# Side-chain edits in a minibinder against a NUDIX hydrolase

The target was a NUDIX hydrolase from Actinomycetes, possibly one domain of it.

Target sequence: MSHVVASADVVLGDPRRWLADPTNAGTPIAVECWIFDPEGSHVLLVEHRWRGWVPPGGAVEAGEGPRDAALRELFEETGVVADLSPAPVLACLRSYRGDWEPSLSFTFAAVSDRGDLRGERGQPCAWTRLGHVWTSIFPEDRARMRTFLASRS

Starting binder: DVEELLDLFLRILEAISRGEEPPPIPDLGITEDEFWQLILYAYARYEFEEAAKDEGLSPEERARREREAAERWRRFLAYLKSQPIPFRR

The predicted pose of the binder on its target:
């Protein structure tokens, strides 16, 4: 059976312009983490029951900063502690469920040695090879990650 | 008015960034959920404007700005949590 693909998944080419419009202020906010090994050959992913393989992430809790939320979700879902970028490296409008309005997703990035992982019950996590395609509700993420890494070297 | 609230939160962020006294937070007439939603939105607006300034910086200058961004958010949250904000139910 083919996996479900998000109904919206658009990188904001100009996040500043989009954020300047206050009519967008009610858009739900989510955070994600791209954690790469030092060689840039693997990325840390979690397998969601209906989203497939996606970066660690989730909603921001009240009184929590976006980067802190990303750190918390990363640890809760994978057991990894990493020094996330101080600001998002990517902003997307993406639907985390097909019947939901898009959320504004902020992605933080870090490098971490590949070590042992401690996934949540019922949600596998793995260091996934960027050279190989994986099943995901966000099928463009692999290409976006590879573009990001290329821009850093 | 959403625009006025965002302007207030952006002014607080600017004051904290400069090490200055932030403006006071009046009774906002909003729920706690609405407050944190607008805080996150104001933060995103500010941080993407700051990120636009990183192009062409030396590694040392970039490292300094990254440290400043992390400290700015920490201080912003600490300030907000220190304020007796009455939320609408």
């Amino acid at each position: 059976m083919s996996h479900v693909v998000a109904s919206a998944d658009v990188v904001l080419g100009d996040p500043r312009r989009w954020l300047a419009d206050p009519t967008n202020a009610g858009t739900p906010i989510a955070v994600e983490c791209w954690i790469f090994d030092p060689e840039g050959s693997h990325v840390l992913l979690v397998e969601h029951r209906w989203r497939g393989w996606v970066p660690p992430g989730g909603a921001v809790e009240a009184g929590e900063g976006p980067r802190d939320a990303a750190l918390r979700e990363l640890f809760e879902e994978t057991g990894v502690v990493a020094d996330l970028s101080p600001a998002p490296v990517l902003a997307c409008l993406r639907s985390y469920r097909g019947d939901w309005e898009p959320s504004l997703s902020f992605t933080f990035a870090a490098v971490s040695d590949r070590g042992d992982l401690r996934g949540e019950r019922g949600q596998p996590c793995a260091w996934t090879r960027l050279g190989h395609v994986w099943t995901s509700i966000f099928p463009e993420d692999r290409a976006r990650m590879r573009t990001f890494l290329a821009s850093r070297s | 008015d959403v625009e006025e609230l965002l302007d207030l939160f952006l002014r607080i962020l600017e004051a904290i960034s400069r090490g200055e006294e932030p403006p006071p937070i009046p009774d906002l007439g909003i729920t706690e959920d609405e407050f944190w939603q607008l805080i996150l939105y104001a933060y995103a607006r500010y941080e993407f404007e700051e990120a636009a300034k990183d192009e062409g910086l030396s590694p040392e200058e970039r490292a300094r700005r990254e440290r400043e961004a992390a400290e700015r958010w920490r201080r912003f949250l600490a300030y907000l949590k220190s304020q007796p904000i009455p939320f609408r139910r």

All structures and changes in binding described here were computed, and none was checked by experiment.

## Trial 1: Position 6

Changing leucine 6 to isoleucine in the binder's first helix left predicted binding essentially unchanged. Leu6 had rested against the target's Pro22, whereas Ile6 only grazed Pro22 and Ala25. Binder Tyr41 also lost its hydrogen bond to the backbone of target Trp18. Neither interaction appeared critical, and the starting design remained the baseline.

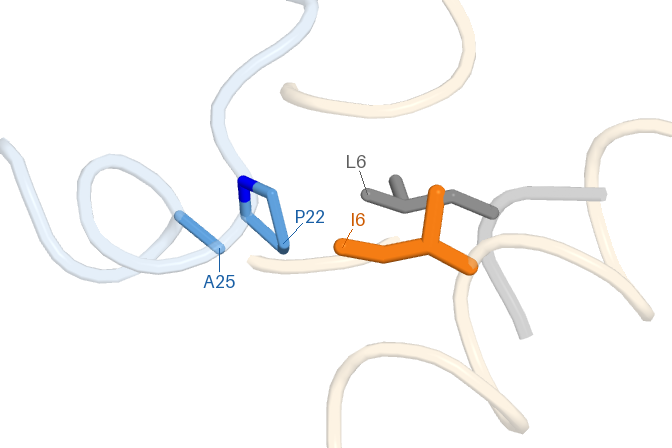
Leucine 6 to isoleucine beside target Pro22 and Ala25, with the old side chain gray, the new one orange and target residues blue. Throughout, dashed lines are the polar contacts of just the one model drawn; a bond that most other predictions lack is treated as absent in the text.

## Trial 2: Positions 41 and 66

With tyrosine 41 to phenylalanine in the second helix and glutamate 66 to alanine in the third, predicted binding was improved. Tyr41 had hydrogen-bonded to the backbone of target Trp18, Leu19 and Asp21. Phe41 gave up those bonds but kept the ring's contacts with Leu19, Asn24 and Ala25. Ala66 touched target Pro86, as the glutamate had.

Both edits removed polar groups, which may have lowered the cost of shedding water, though their contributions could not be separated. Both were carried into the new baseline.

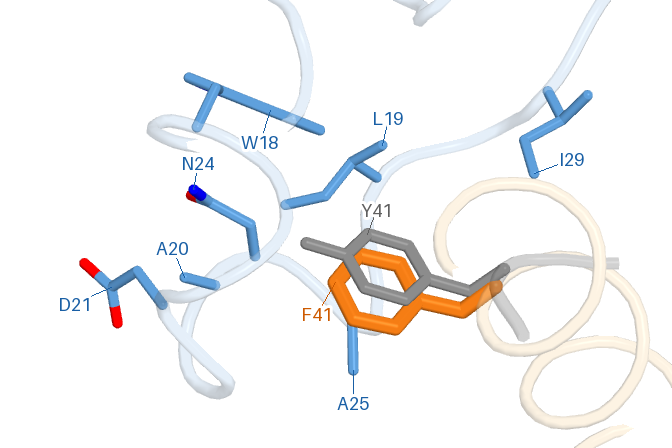
Tyrosine 41 to phenylalanine among target Trp18, Leu19, Asp21, Asn24 and Ala25.

## Trial 3: Positions 40 and 67

Leucine 40 to isoleucine, paired with arginine 67 to tyrosine, made the design less likely to bind, by the model. Leu40, in the binder's second helix, had met the target's Ile29, Val60 and Pro66. Isoleucine, which branches closer to the backbone, no longer reached Pro66. In the third helix, Tyr67 kept the arginine's contact with target Pro86. A poorer hydrophobic fit at position 40 was a plausible but unisolated cause. Neither edit was kept.

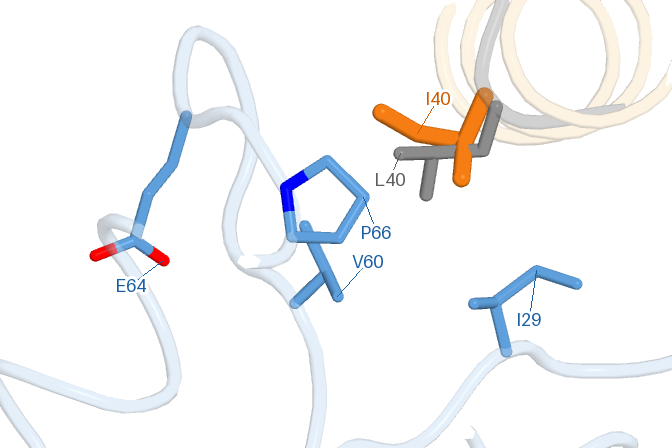
Leucine 40 to isoleucine near target Ile29, Val60 and Pro66.

## Trial 4: Positions 41 and 44

Predicted binding was far weaker after phenylalanine 41 to methionine and alanine 44 to glycine, both in the second helix. Met41 retained target Leu19 and Ala25 but lost Asn24. Ala44 had nestled against target Leu19 and Phe106, which glycine only skimmed. Nearby, binder Arg45 lost a hydrogen bond to the target's Ala20 backbone.

Trading a rigid ring for a flexible chain and removing a methyl group could each have loosened the packing, and glycine also tends to destabilize helices. The baseline stood.

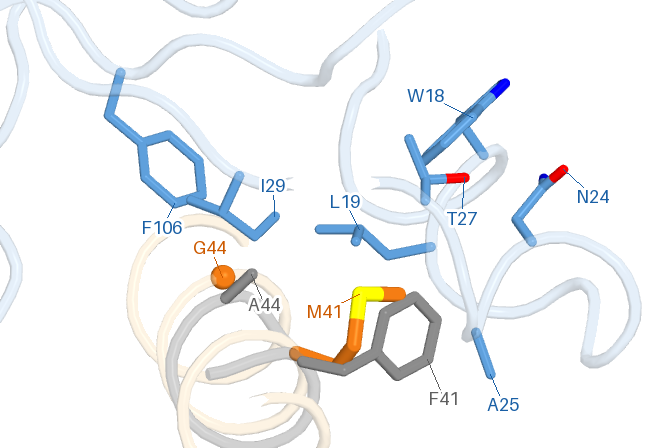
Phenylalanine 41 to methionine and alanine 44 to glycine, with target Leu19, Asn24, Ala25 and Phe106.

## Trial 5: Positions 37 and 49

The second helix received glutamine 37 to serine and glutamate 49 to aspartate, and predicted binding was sharply reduced. Gln37 had hydrogen-bonded to the backbone of target Ala25 and Thr27 while lying against Gly26. The much shorter serine made no lasting contact. Asp49 formed a salt bridge with target Arg16, which Glu49 had simply touched. The lost backbone bonds probably mattered more than this new charge pair, and both edits were discarded.

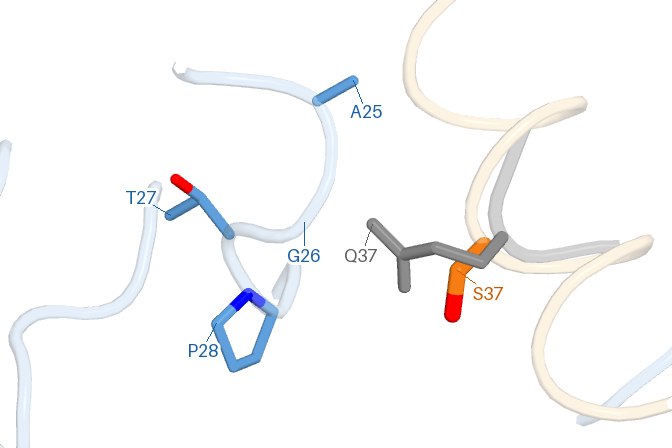
Glutamine 37 to serine beside target Ala25, Gly26 and Thr27.

## Trial 6: Positions 38 and 47

Leucine 38 to glutamate and glutamate 47 to aspartate together left the binder much less likely to bind, by the model. Both sat in the second helix. Residue 38 only brushed target Ala25 before and after, while the shorter Asp47 kept just a faint contact with Ala87 and Pro88, where Glu47 had leaned on Pro88.

Binder Arg45 also lost its hydrogen bonds to the backbone of target Leu19 and Ala20, and Gln37 lost contact with Gly26. These indirect losses suggested a disturbed seating of the helix, attributable to either edit. Neither was retained.

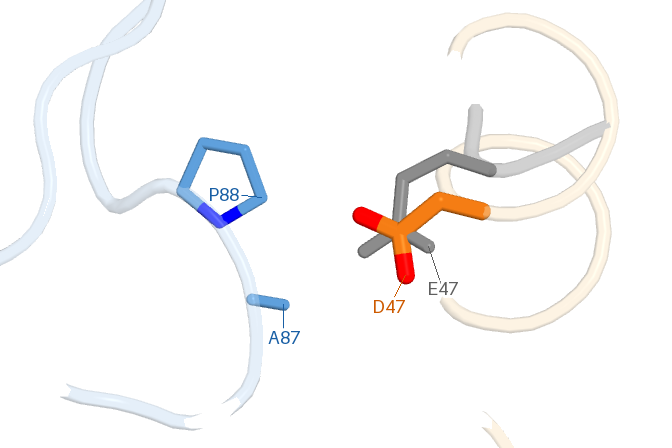
Glutamate 47 to aspartate next to target Ala87 and Pro88.

## Trial 7: Position 43

Predicted binding was about the same with tyrosine 43 to phenylalanine. Tyr43, in the second helix, had touched target Pro66 and Phe106, but Phe43 found no consistent partner. Gains elsewhere, including binder Trp73 against target Glu64 and binder Leu77 against Gly63, may have compensated, or the tyrosine may have contributed little. The baseline kept Tyr43.

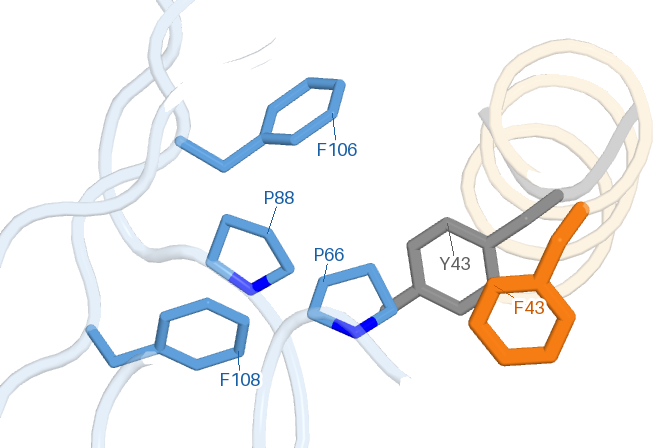
Tyrosine 43 to phenylalanine near target Pro66 and Phe106.

## Trial 8: Position 45

Arginine 45 to glutamate, a charge reversal in the second helix, gave weaker predicted binding. Arg45 had lain along target Leu19 and Ala20 and hydrogen-bonded to their backbone. The binder now adopted a different pose, with Glu45 against target Pro66. Arginine can donate hydrogen bonds to backbone carbonyls and glutamate cannot, so the edit probably removed an anchor for the original orientation. It was dropped.

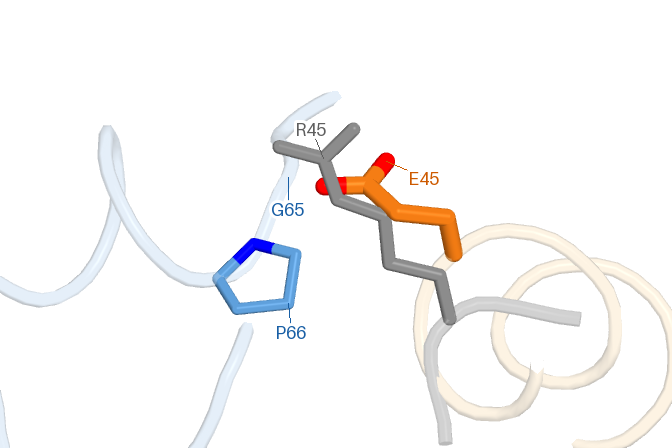
Arginine 45 to glutamate near target Gly65 and Pro66, with the old binder laid onto the new pose.

## Trial 9: Position 43

Tyrosine 43 to tryptophan produced stronger predicted binding. Trp43 kept the tyrosine's contacts with target Pro66 and Phe106 and extended to Pro88 and Phe108, although binder Phe48 lost touch with target Leu19 and Ala91.

Since phenylalanine had brought no gain here, the benefit probably came from the larger indole ring spanning this patch of prolines and aromatic residues. Trp43 joined Phe41 and Ala66 in the baseline.

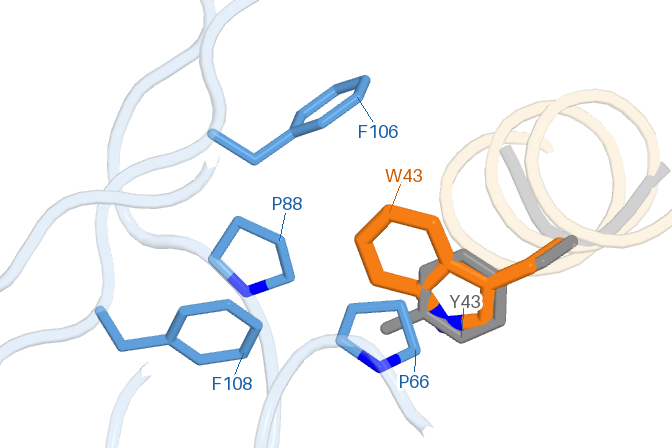
Tyrosine 43 to tryptophan among target Pro66, Pro88, Phe106 and Phe108.

## Trial 10: Positions 70 and 81

Predicted binding was reduced when alanine 70 to valine was combined with lysine 81 to glutamate. In the binder's third helix, Ala70 had scarcely reached target Pro86, while the bulkier valine met both Pro86 and the target's Arg67. Lys81 had touched Gly63 in a target loop and hydrogen-bonded to its backbone; Glu81 made no stable contact. Binder Trp43 also lost target Phe108. The added packing apparently did not cover these losses, and the baseline was retained.

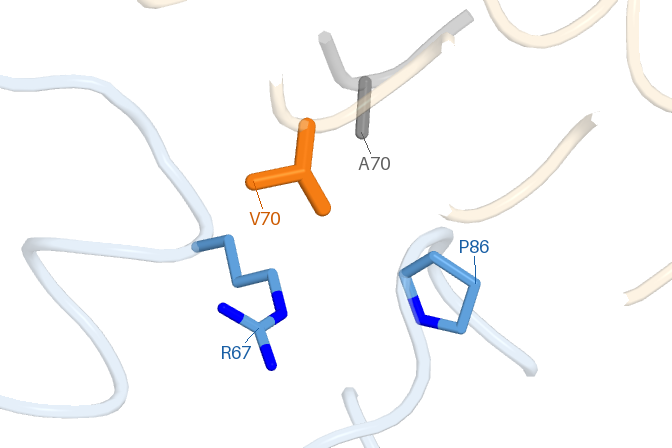
Alanine 70 to valine beside target Arg67 and Pro86.

## Trial 11: Positions 5 and 51

A variant with leucine 5 to aspartate and alanine 51 to glutamate was less likely to bind, by the model. Residue 5, in the first helix, had no regular target contact in either form. Ala51, in the second, had none either, and Glu51 just grazed target Pro88.

Binder Trp43 lost target Pro88 and Phe108, while binder Glu49 gained a salt bridge with Arg16. The new carboxylate may have disturbed packing near Pro88, or aspartate may have unsettled the first helix. Both edits were set aside.

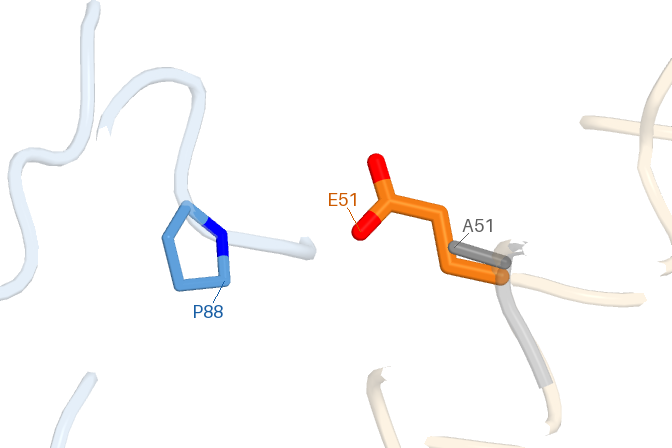
Alanine 51 to glutamate near target Pro88.

## Trial 12: Position 81

On its own, lysine 81 to glutamate left predicted binding much weaker. The hydrogen bond and packing with target Gly63 vanished again, as did binder Trp43's contact with Phe108. Lysine's long chain and amino group suit an exposed backbone carbonyl, whereas a carboxylate would probably be disfavored there, especially with the target's Glu64 in the same loop.

The drop exceeded that in trial 10, hinting that Val70 had softened it, though valine was never tried alone. Lys81 stayed.

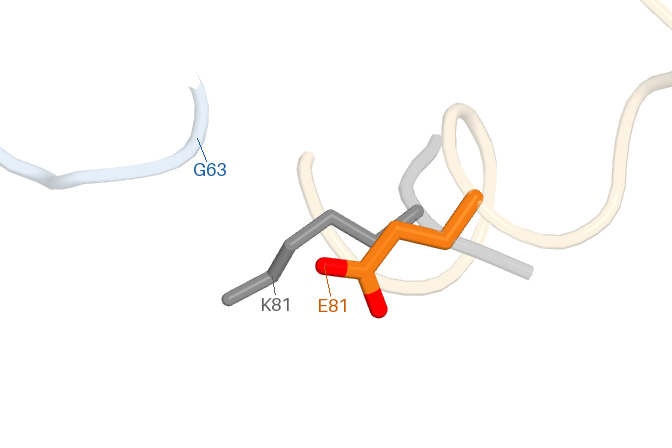
Lysine 81 to glutamate beside target Gly63.

## Trial 13: Position 48

Phenylalanine 48 to methionine, in the second helix, made no appreciable difference to predicted binding. Phe48 had contacted target Pro15, Pro88 and Phe106. Methionine kept Pro15 and Phe106 and exchanged Pro88 for Arg16 and Leu19. The site seemed to accept a flexible hydrophobic chain as readily as a ring, and the baseline did not change.

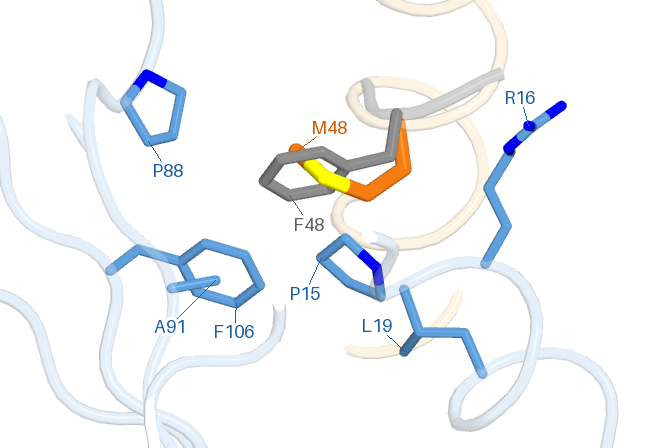
Phenylalanine 48 to methionine among target Pro15, Arg16, Leu19, Pro88 and Phe106.

## Trial 14: Positions 37 and 67

Glutamine 37 to asparagine and arginine 67 to glutamate resulted in weaker predicted binding. Unlike serine, Asn37 preserved the hydrogen bonds to the backbone of target Ala25 and Thr27, but it lost contact with Gly26. Binder Glu67 still touched target Pro86. The shorter amide may have fitted less snugly, or the extra negative charge may have suited this acidic target poorly. The contacts did not decide between these, and neither edit was adopted.

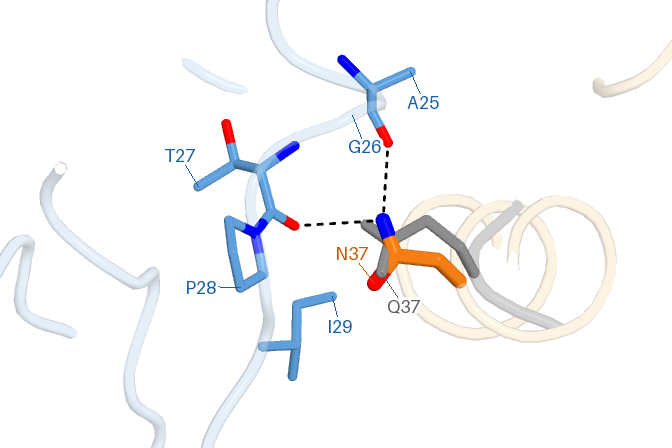
Glutamine 37 to asparagine along target Ala25, Gly26 and Thr27.

## Trial 15: Positions 48 and 51

Combining phenylalanine 48 to methionine with alanine 51 to glutamate reduced predicted binding. Met48 lay against target Pro15, Leu19 and Phe106, giving up Pro88, while Glu51 lightly brushed Ala87 and Pro88. As in trial 11, binder Trp43 lost target Phe108 despite a new salt bridge between binder Glu49 and target Arg16. Because methionine alone had been neutral, Glu51 was the likelier cause, perhaps by bringing charge to a nonpolar loop. The pair was not kept.

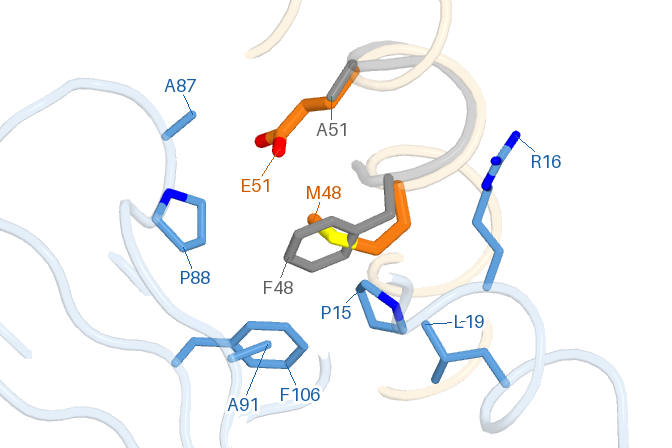
Phenylalanine 48 to methionine and alanine 51 to glutamate, with target Pro15, Leu19, Ala87, Pro88 and Phe106.

## The resulting design

The best design came from trial 9 and carried tyrosine 41 to phenylalanine, tyrosine 43 to tryptophan and glutamate 66 to alanine. Its predicted binding was far stronger than the starting design's, and its interface was modelled with confidence.

Final binder: DVEELLDLFLRILEAISRGEEPPPIPDLGITEDEFWQLILFAWARYEFEEAAKDEGLSPEERARRAREAAERWRRFLAYLKSQPIPFRR

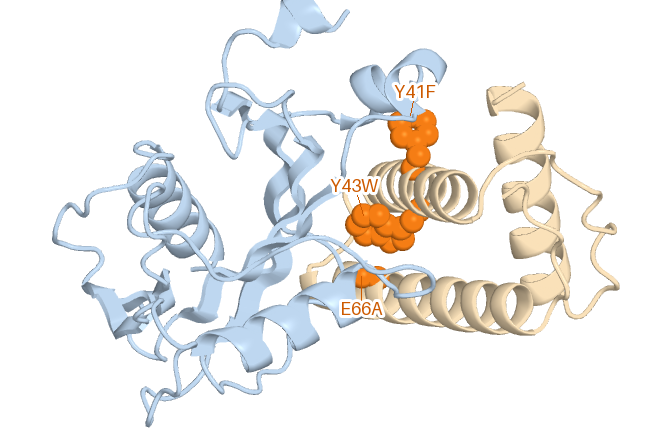
The final complex, with the target pale blue, the binder pale orange and the side chains that differ from the start as orange spheres.

## What this target wants from a binder

The predictions favored a hydrophobic face on the binder's second helix. The clearest gain was tryptophan at position 43, covering target Pro66, Pro88, Phe106 and Phe108. Position 48 accepted phenylalanine or methionine. On evidence from paired edits only, the model preferred Leu40 against target Ile29, Val60 and Pro66, Phe41 and Ala44 against Leu19, and Ala66 beside Pro86.

Around this face, the predictions favored long hydrogen-bond donors that reached the target's backbone: Gln37 to Ala25 and Thr27, Arg45 to Leu19 and Ala20, and Lys81 to Gly63.

They disfavored glutamate at binder positions 45 and 81, and probably at 51. Shortening residues 37, 44 or 47 also accompanied losses, though never in isolation. A salt bridge to target Arg16 did not rescue any variant that gained it, so the predictions favored preserving close packing and backbone hydrogen bonds over adding that charge pair.